Engineer: The nanobody covers a surface of loops and helices on bacterial 50S ribosomal protein L29, where hydrophobic side chains lie among polar and charged ones.

The target sequence is MSRFIGGSAGAMAREIAEGFIIVTQNTLRRFTPEELRQLQFEIDKLLTALRAEQSPTDDPLTVQKRNRKISRLTQVTQIVQTLLQQRRG

The starting binder is QVQLQESGGGLVQAGGSLRLSCAASGNISSFTLVGWYRQAPGKERELVASITSSGKPKYADSVKGRFTISRDNAKNTVYLQMNSLKPEDTAVYYCAAYYIDDSDSGGGGGGVDQYWGQGTQVTVSS

Computed backbone of the complex, before any changes:
Amino acid sequence: MSRFIGGSAGAMAREIAEGFIIVTQNTLRRFTPEELRQLQFEIDKLLTALRAEQSPTDDPLTVQKRNRKISRLTQVTQIVQTLLQQRRG
Amino acid sequence: QVQLQESGGGLVQAGGSLRLSCAASGNISSFTLVGWYRQAPGKERELVASITSSGKPKYADSVKGRFTISRDNAKNTVYLQMNSLKPEDTAVYYCAAYYIDDSDSGGGGGGVDQYWGQGTQVTVSS
């Protein structure tokens, strides 16, 4: 069974961005370093896409929603990187 | 151990309504989060709606205002009321339940357990 919430790393990254789930170090405790890297890869793809969507004509609500998604993904990036540093051996 | 059974799918005309049920065996009250997903042919599975153990719902933008998720803990069941259905809602709908242990105690906690149903087909004709 896939350890990723939503059944895949991509699904999990999208659910993080949309605010469906809140991830802590304990949420990811049982992830392997490979799974952590897979999740980070999908997060990076979403961050790149979100930043590429930015336009000077975006209304304030659109900007706010995009920034919240970026913030959620960035928070989880910090958690994943911390866990990867702790487990390098 | 825990099994999830979806029901309530079927064929309905556009503009119609369906109510999906996700009944659990065992200890449904222990789930942190229950979600409804859908997968149309040739598309990725996507989260449609979720509900926490406290009853707080969240929705994908594509279904806000049309779908309502609810939870009946006494019946160990989570529902998805789908109104104003559109042909693009055609998909297999899956129920998933998660036990997310995010405690920071040293007692061996942490991690995610997830359980999935077999899916129920929803077909919306124009």

What holds them together?

Analyst: All structures and outcomes here are computed predictions about the interface, not measurements. Numbering is sequential along each chain, without an antibody scheme. In the binder's framework, Y37 and L47 meet target E15, E44 forms a salt bridge with target R14, and W116 rests on target G6. CDR2 reaches target G19 and F20, while CDR3 spans the target's N-terminal loop and N26, T27, R29 and R30.

Engineer: With the starting binder as the reference, what does I100→F + G110→D do?

Analyst: Predicted binding is reduced. In CDR3, I100 only grazes target T27, and G110 grazes target N26, R29 and R30. The variant has no reliable pose, so its contacts are unknown, and neither mutation can be singled out.

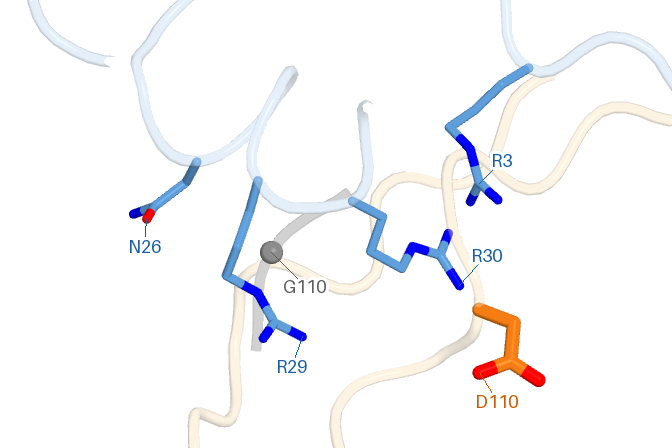
G110→D is overlaid on the reference pose, with the old residue gray, the new one orange, and target R3, N26, R29 and R30 blue. The close-ups each come from a single predicted structure, whose polar contacts are dashed; the text counts only contacts that most of the models share.

Engineer: What about K58→I in CDR2?

Analyst: It is predicted to bind worse. K58 lies against target G19 and F20. A shorter, branched isoleucine may not reproduce that fit, but the new pose is too uncertain to tell.

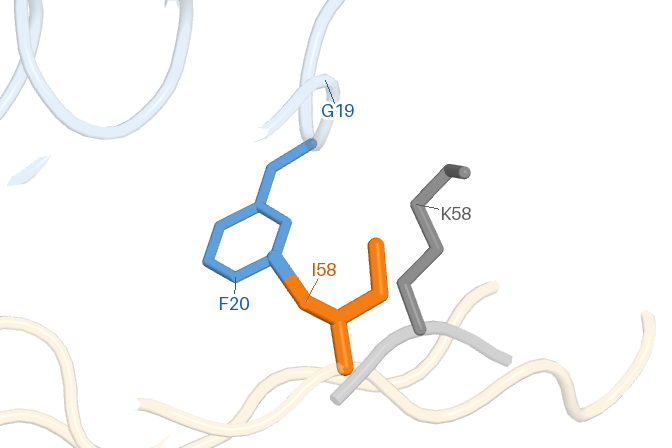
K58→I is shown beside target G19 and F20.

Engineer: And D101→Q + G111→S in CDR3?

Analyst: The predicted effect is strongly negative. D101 brushes target N26, while G111 makes a backbone-to-backbone hydrogen bond with it. The variant cannot be placed confidently. Glycine may permit a backbone shape that serine resists, though this trial does not separate the mutations.

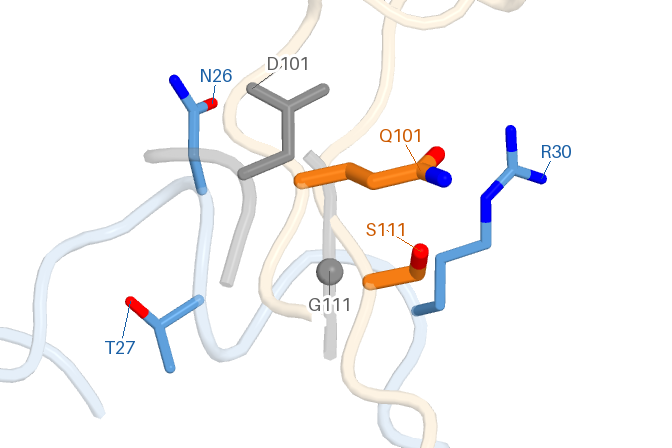
D101→Q and G111→S appear with target N26, T27 and R30.

Engineer: How does L33→P + S50→K fare?

Analyst: It is a poorer predicted binder. L33 in CDR1 lightly touches target F20 and I21, and S50 in CDR2 just reaches that F20. No dependable pose emerges. Proline could distort the backbone, or lysine could crowd the site.

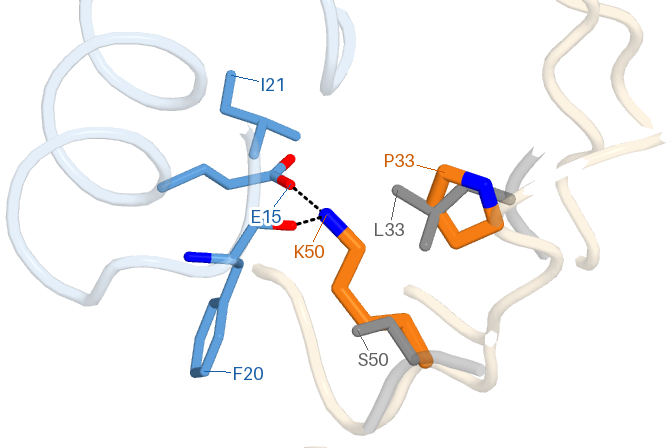
L33→P and S50→K are drawn with target E15, F20 and I21.

Engineer: What does S50→T do alone?

Analyst: Predicted binding is essentially unchanged. Threonine, with its extra methyl group, settles against target F20 where serine hardly reaches, but the contact brings no clear advantage.

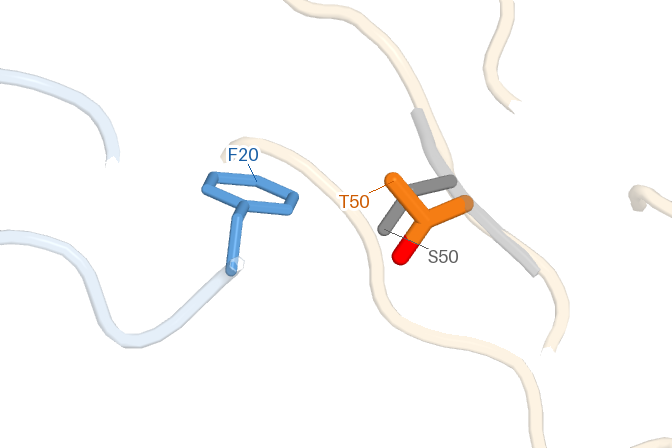
S50→T is shown next to target F20.

Engineer: And V112→M in CDR3?

Analyst: The predicted effect is about neutral, so the starting design remains the reference. V112 sits against target I5 and T27, and its backbone hydrogen-bonds to target R30. Methionine keeps that packing and adds target M12 and F31, while binder I100 closes onto target T27. However, the R30 bond goes, as does binder Y98's bond to the target G6 backbone. Gains and losses may cancel.

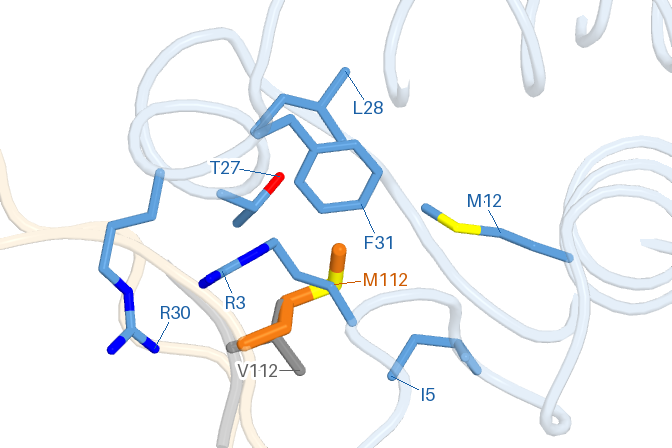
V112→M appears among target I5, M12, T27, R30 and F31.

Engineer: What comes of S50→T + V112→F?

Analyst: Predicted binding is improved, and this becomes the reference. T50 again meets target F20. F112 gives up target T27 but lies against target R3, F4, I5 and F31, keeping the backbone bond to R30. Binder Q114 gains a hydrogen bond to the target G6 backbone. Since S50→T alone is neutral, the likely contributor is phenylalanine, whose broad ring suits this partly aromatic patch, although the mutations may cooperate.

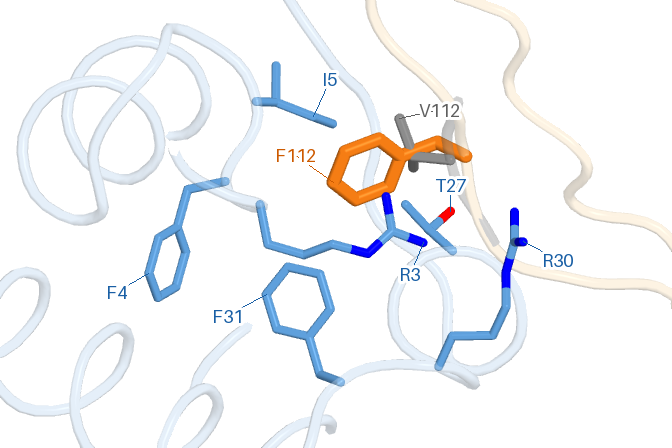
V112→F is drawn with target R3, F4, I5, T27, R30 and F31.

Engineer: How about Y99→R in CDR3?

Analyst: It is expected to be a stronger binder and is carried forward as the reference. Neither residue touches the target consistently. Binder K58 loses a hydrogen bond to the target G19 backbone, and the binder D102 backbone loses its bond to target N26. The contacts do not explain the gain.

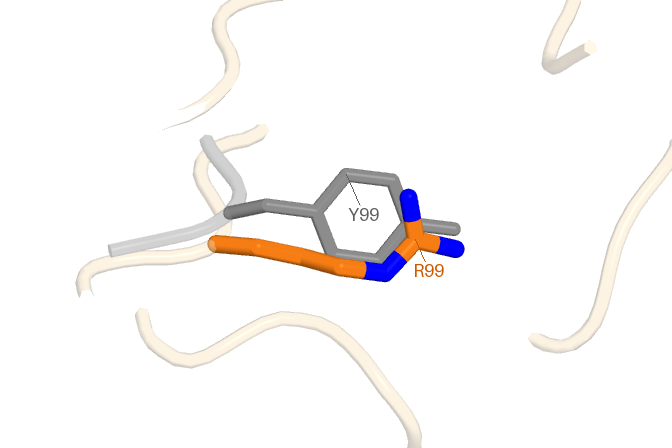
Y99→R is shown with no target residue near enough to draw.

Engineer: What happens with F112→R + D113→Q?

Analyst: It is predicted to bind far worse. In the reference, F112 covers the patch around target F4, I5 and F31, and D113 forms a salt bridge with target R30. The new pose is unresolved. Adding a positive charge and removing a negative one near target arginines is plausibly unfavorable, as is losing the ring.

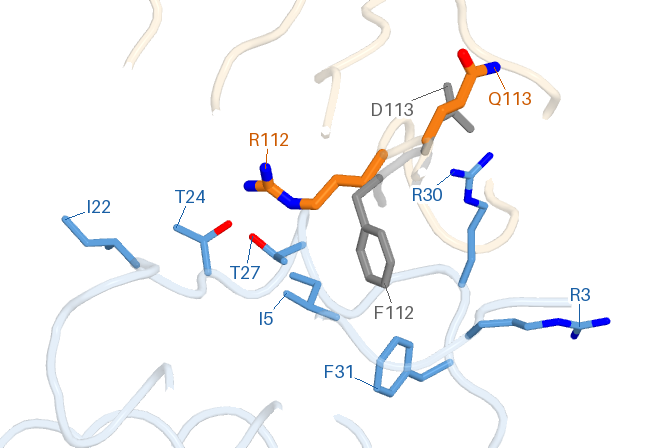
F112→R and D113→Q are overlaid on the reference pose near target R3, I5, R30 and F31.

Engineer: And G110→L + G111→Y?

Analyst: Predicted binding is sharply reduced. G110 skims target N26, R29 and R30, and G111 bonds to the target N26 backbone. Bulky side chains may prevent CDR3 from approaching so closely, but there is no trustworthy pose to confirm it.

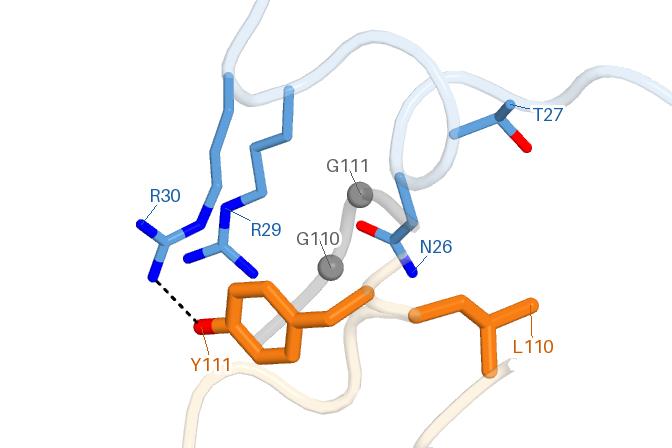
G110→L and G111→Y appear beside target N26, T27, R29 and R30.

Engineer: What is the effect of Y98→R + S103→Y, also in CDR3?

Analyst: The result is a much poorer predicted binder. Y98 rests on target I5, and the S103 backbone hydrogen-bonds to target N26. Arginine may be a poor partner for the hydrophobic isoleucine, but the variant's placement is uncertain, and either mutation could be responsible.

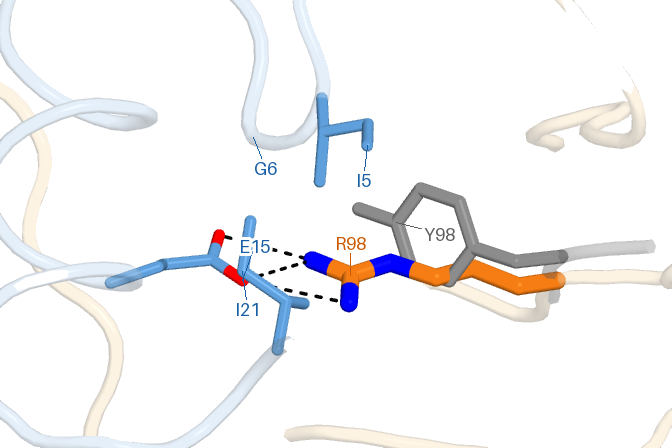
Y98→R is shown with target I5, G6, E15 and I21.

Engineer: How does K58→R compare with the reference?

Analyst: It is expected to be a much weaker binder. Arginine keeps lysine's contacts with target G19 and F20 and adds hydrogen bonds to the target backbone at E18 and G19. It also brings its positive charge near target R72, and repulsion may outweigh those bonds. Isoleucine loses too, suggesting that lysine's particular shape and reach matter.

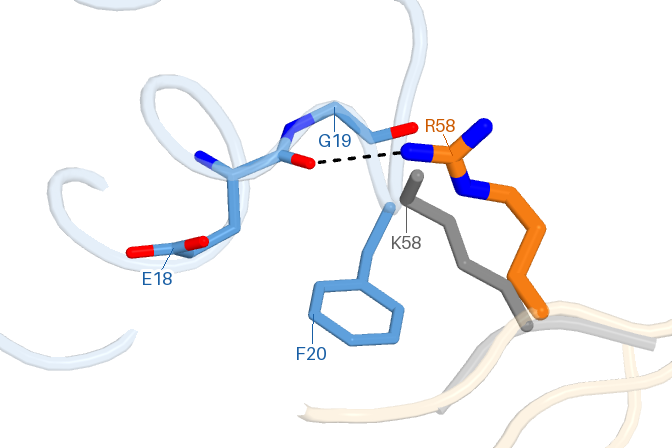
K58→R is drawn beside target E18, G19 and F20.

Engineer: What about D102→Q + S103→G?

Analyst: The predicted effect is positive, making this the reference. D102 only brushes target T24 and N26, whereas the longer Q102 can donate a hydrogen bond, and does so to the target I22 backbone. G103 keeps serine's backbone bond to target N26 and adds a bond to target T24. Nearby, binder I100 gains contact with target I5, and binder D101 with target N26. Glycine may help the loop settle, but the credit belongs to the pair.

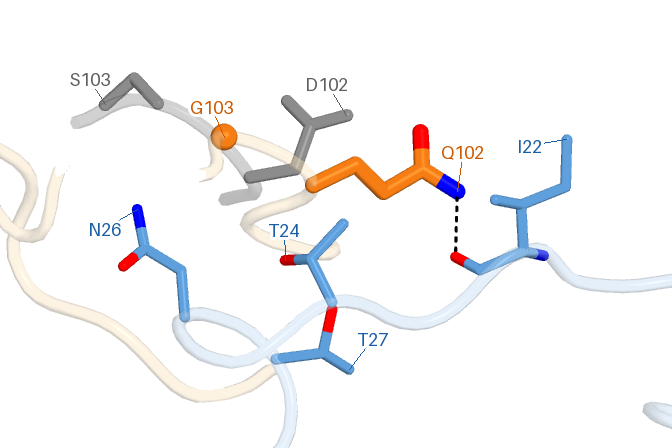
D102→Q and S103→G appear with target I22, T24, N26 and T27.

Engineer: And G103→D + F112→M?

Analyst: Predicted binding is greatly reduced. D103 loses glycine's bonds to target T24 and N26. M112 retains target R3 and I5 but lets go of F4 and F31. Binder D101 also loses its packing against target N26 and its backbone bonds to target T27. Binder D113 gains a salt bridge to target R30, and binder Q114 a bond to the target S2 backbone, apparently too little to compensate.

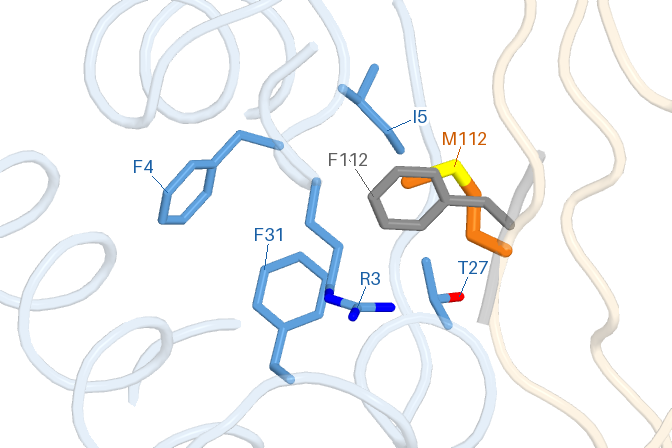
F112→M is shown among target R3, F4, I5, T27 and F31.

Engineer: What does D101→F + G110→P give?

Analyst: A far poorer predicted binder, with no reliable pose. In the reference, D101 hydrogen-bonds to target N26 through its side chain and to target T27 through its backbone, while the G110 backbone bonds to target R30. Phenylalanine cannot make that side-chain bond and proline restricts the backbone, so either could unsettle the loop.

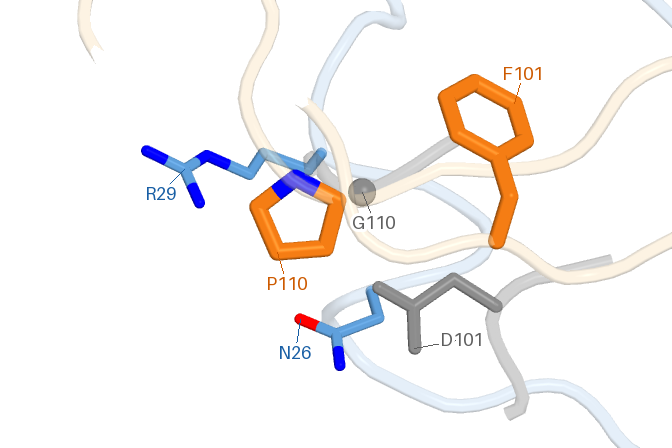
D101→F and G110→P are drawn with target N26 and R29.

Engineer: How does G111→M fare by itself?

Analyst: It is predicted to bind much worse. G111 pairs with the target N26 backbone, and methionine's contacts cannot be assigned with confidence. This trial isolates the position and, in line with the serine and tyrosine variants, suggests that a side chain here is poorly tolerated.

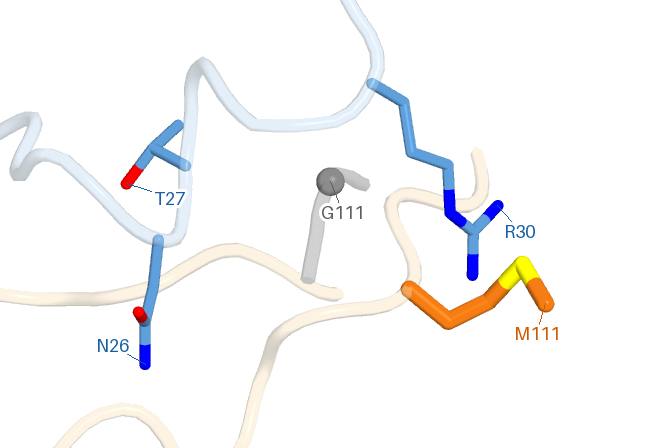
G111→M is overlaid on the reference pose beside target N26, T27 and R30.

Engineer: And G106→I + G108→Q in CDR3?

Analyst: The predicted effect is negative. The G106 backbone bonds to target N26 and R29, whereas I106 makes no lasting contact. Q108 keeps glycine's backbone bond to target R29. Binder G107 gains a bond to that arginine as G109 loses its own, and binder I100 leaves target I5. The loop seems to rearrange into a less favorable fit.

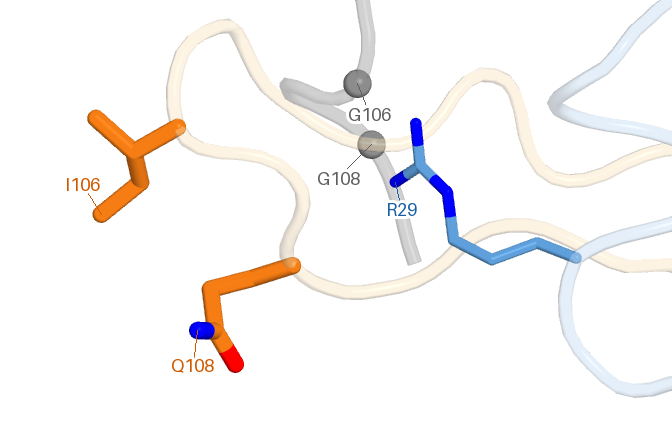
G106→I and G108→Q appear near target R29, with the reference binder overlaid on the new pose.

Engineer: Which design is best overall?

Analyst: The one carrying S50→T + Y99→R + D102→Q + S103→G + V112→F. It is predicted to bind far better than the start, and its interface is modelled with confidence.

Its sequence is QVQLQESGGGLVQAGGSLRLSCAASGNISSFTLVGWYRQAPGKERELVATITSSGKPKYADSVKGRFTISRDNAKNTVYLQMNSLKPEDTAVYYCAAYRIDQGDSGGGGGGFDQYWGQGTQVTVSS

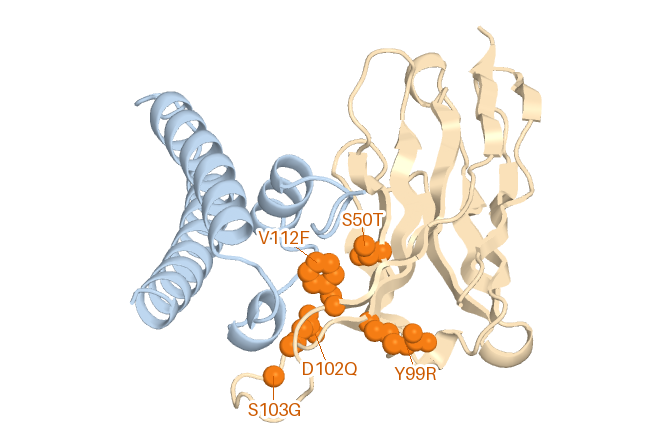
The whole final complex shows the target in pale blue, the binder in pale orange, and side chains that differ from the start as orange spheres.

Engineer: So what does this target want from a binder?

Analyst: The predictions favor an aromatic ring at binder position 112, against target R3, F4, I5 and F31, with binder Y98 and I100 also covering I5. They favor a glycine-rich CDR3 whose backbone, at 103, 106 and 108 to 111, hydrogen-bonds along target T24, N26, R29 and R30. Polar side chains at binder D101 and Q102 extend that network.

Around target F20, they favor lysine at binder 58 and accept serine or threonine at 50. Arginine is preferred at binder 99, for no evident structural reason. Binder Y37, E44, L47, Q114 and W116 also carry the interface, but no trial tests them.

The clearest things to avoid are replacing binder G111 and putting isoleucine or arginine at 58. Paired mutations also caution against bulk or proline in place of the other loop glycines, and against added positive charge at 98 or 112. Above all, the predictions favor a loop that lays its backbone close to the target while a ring covers the neighboring hydrophobic patch.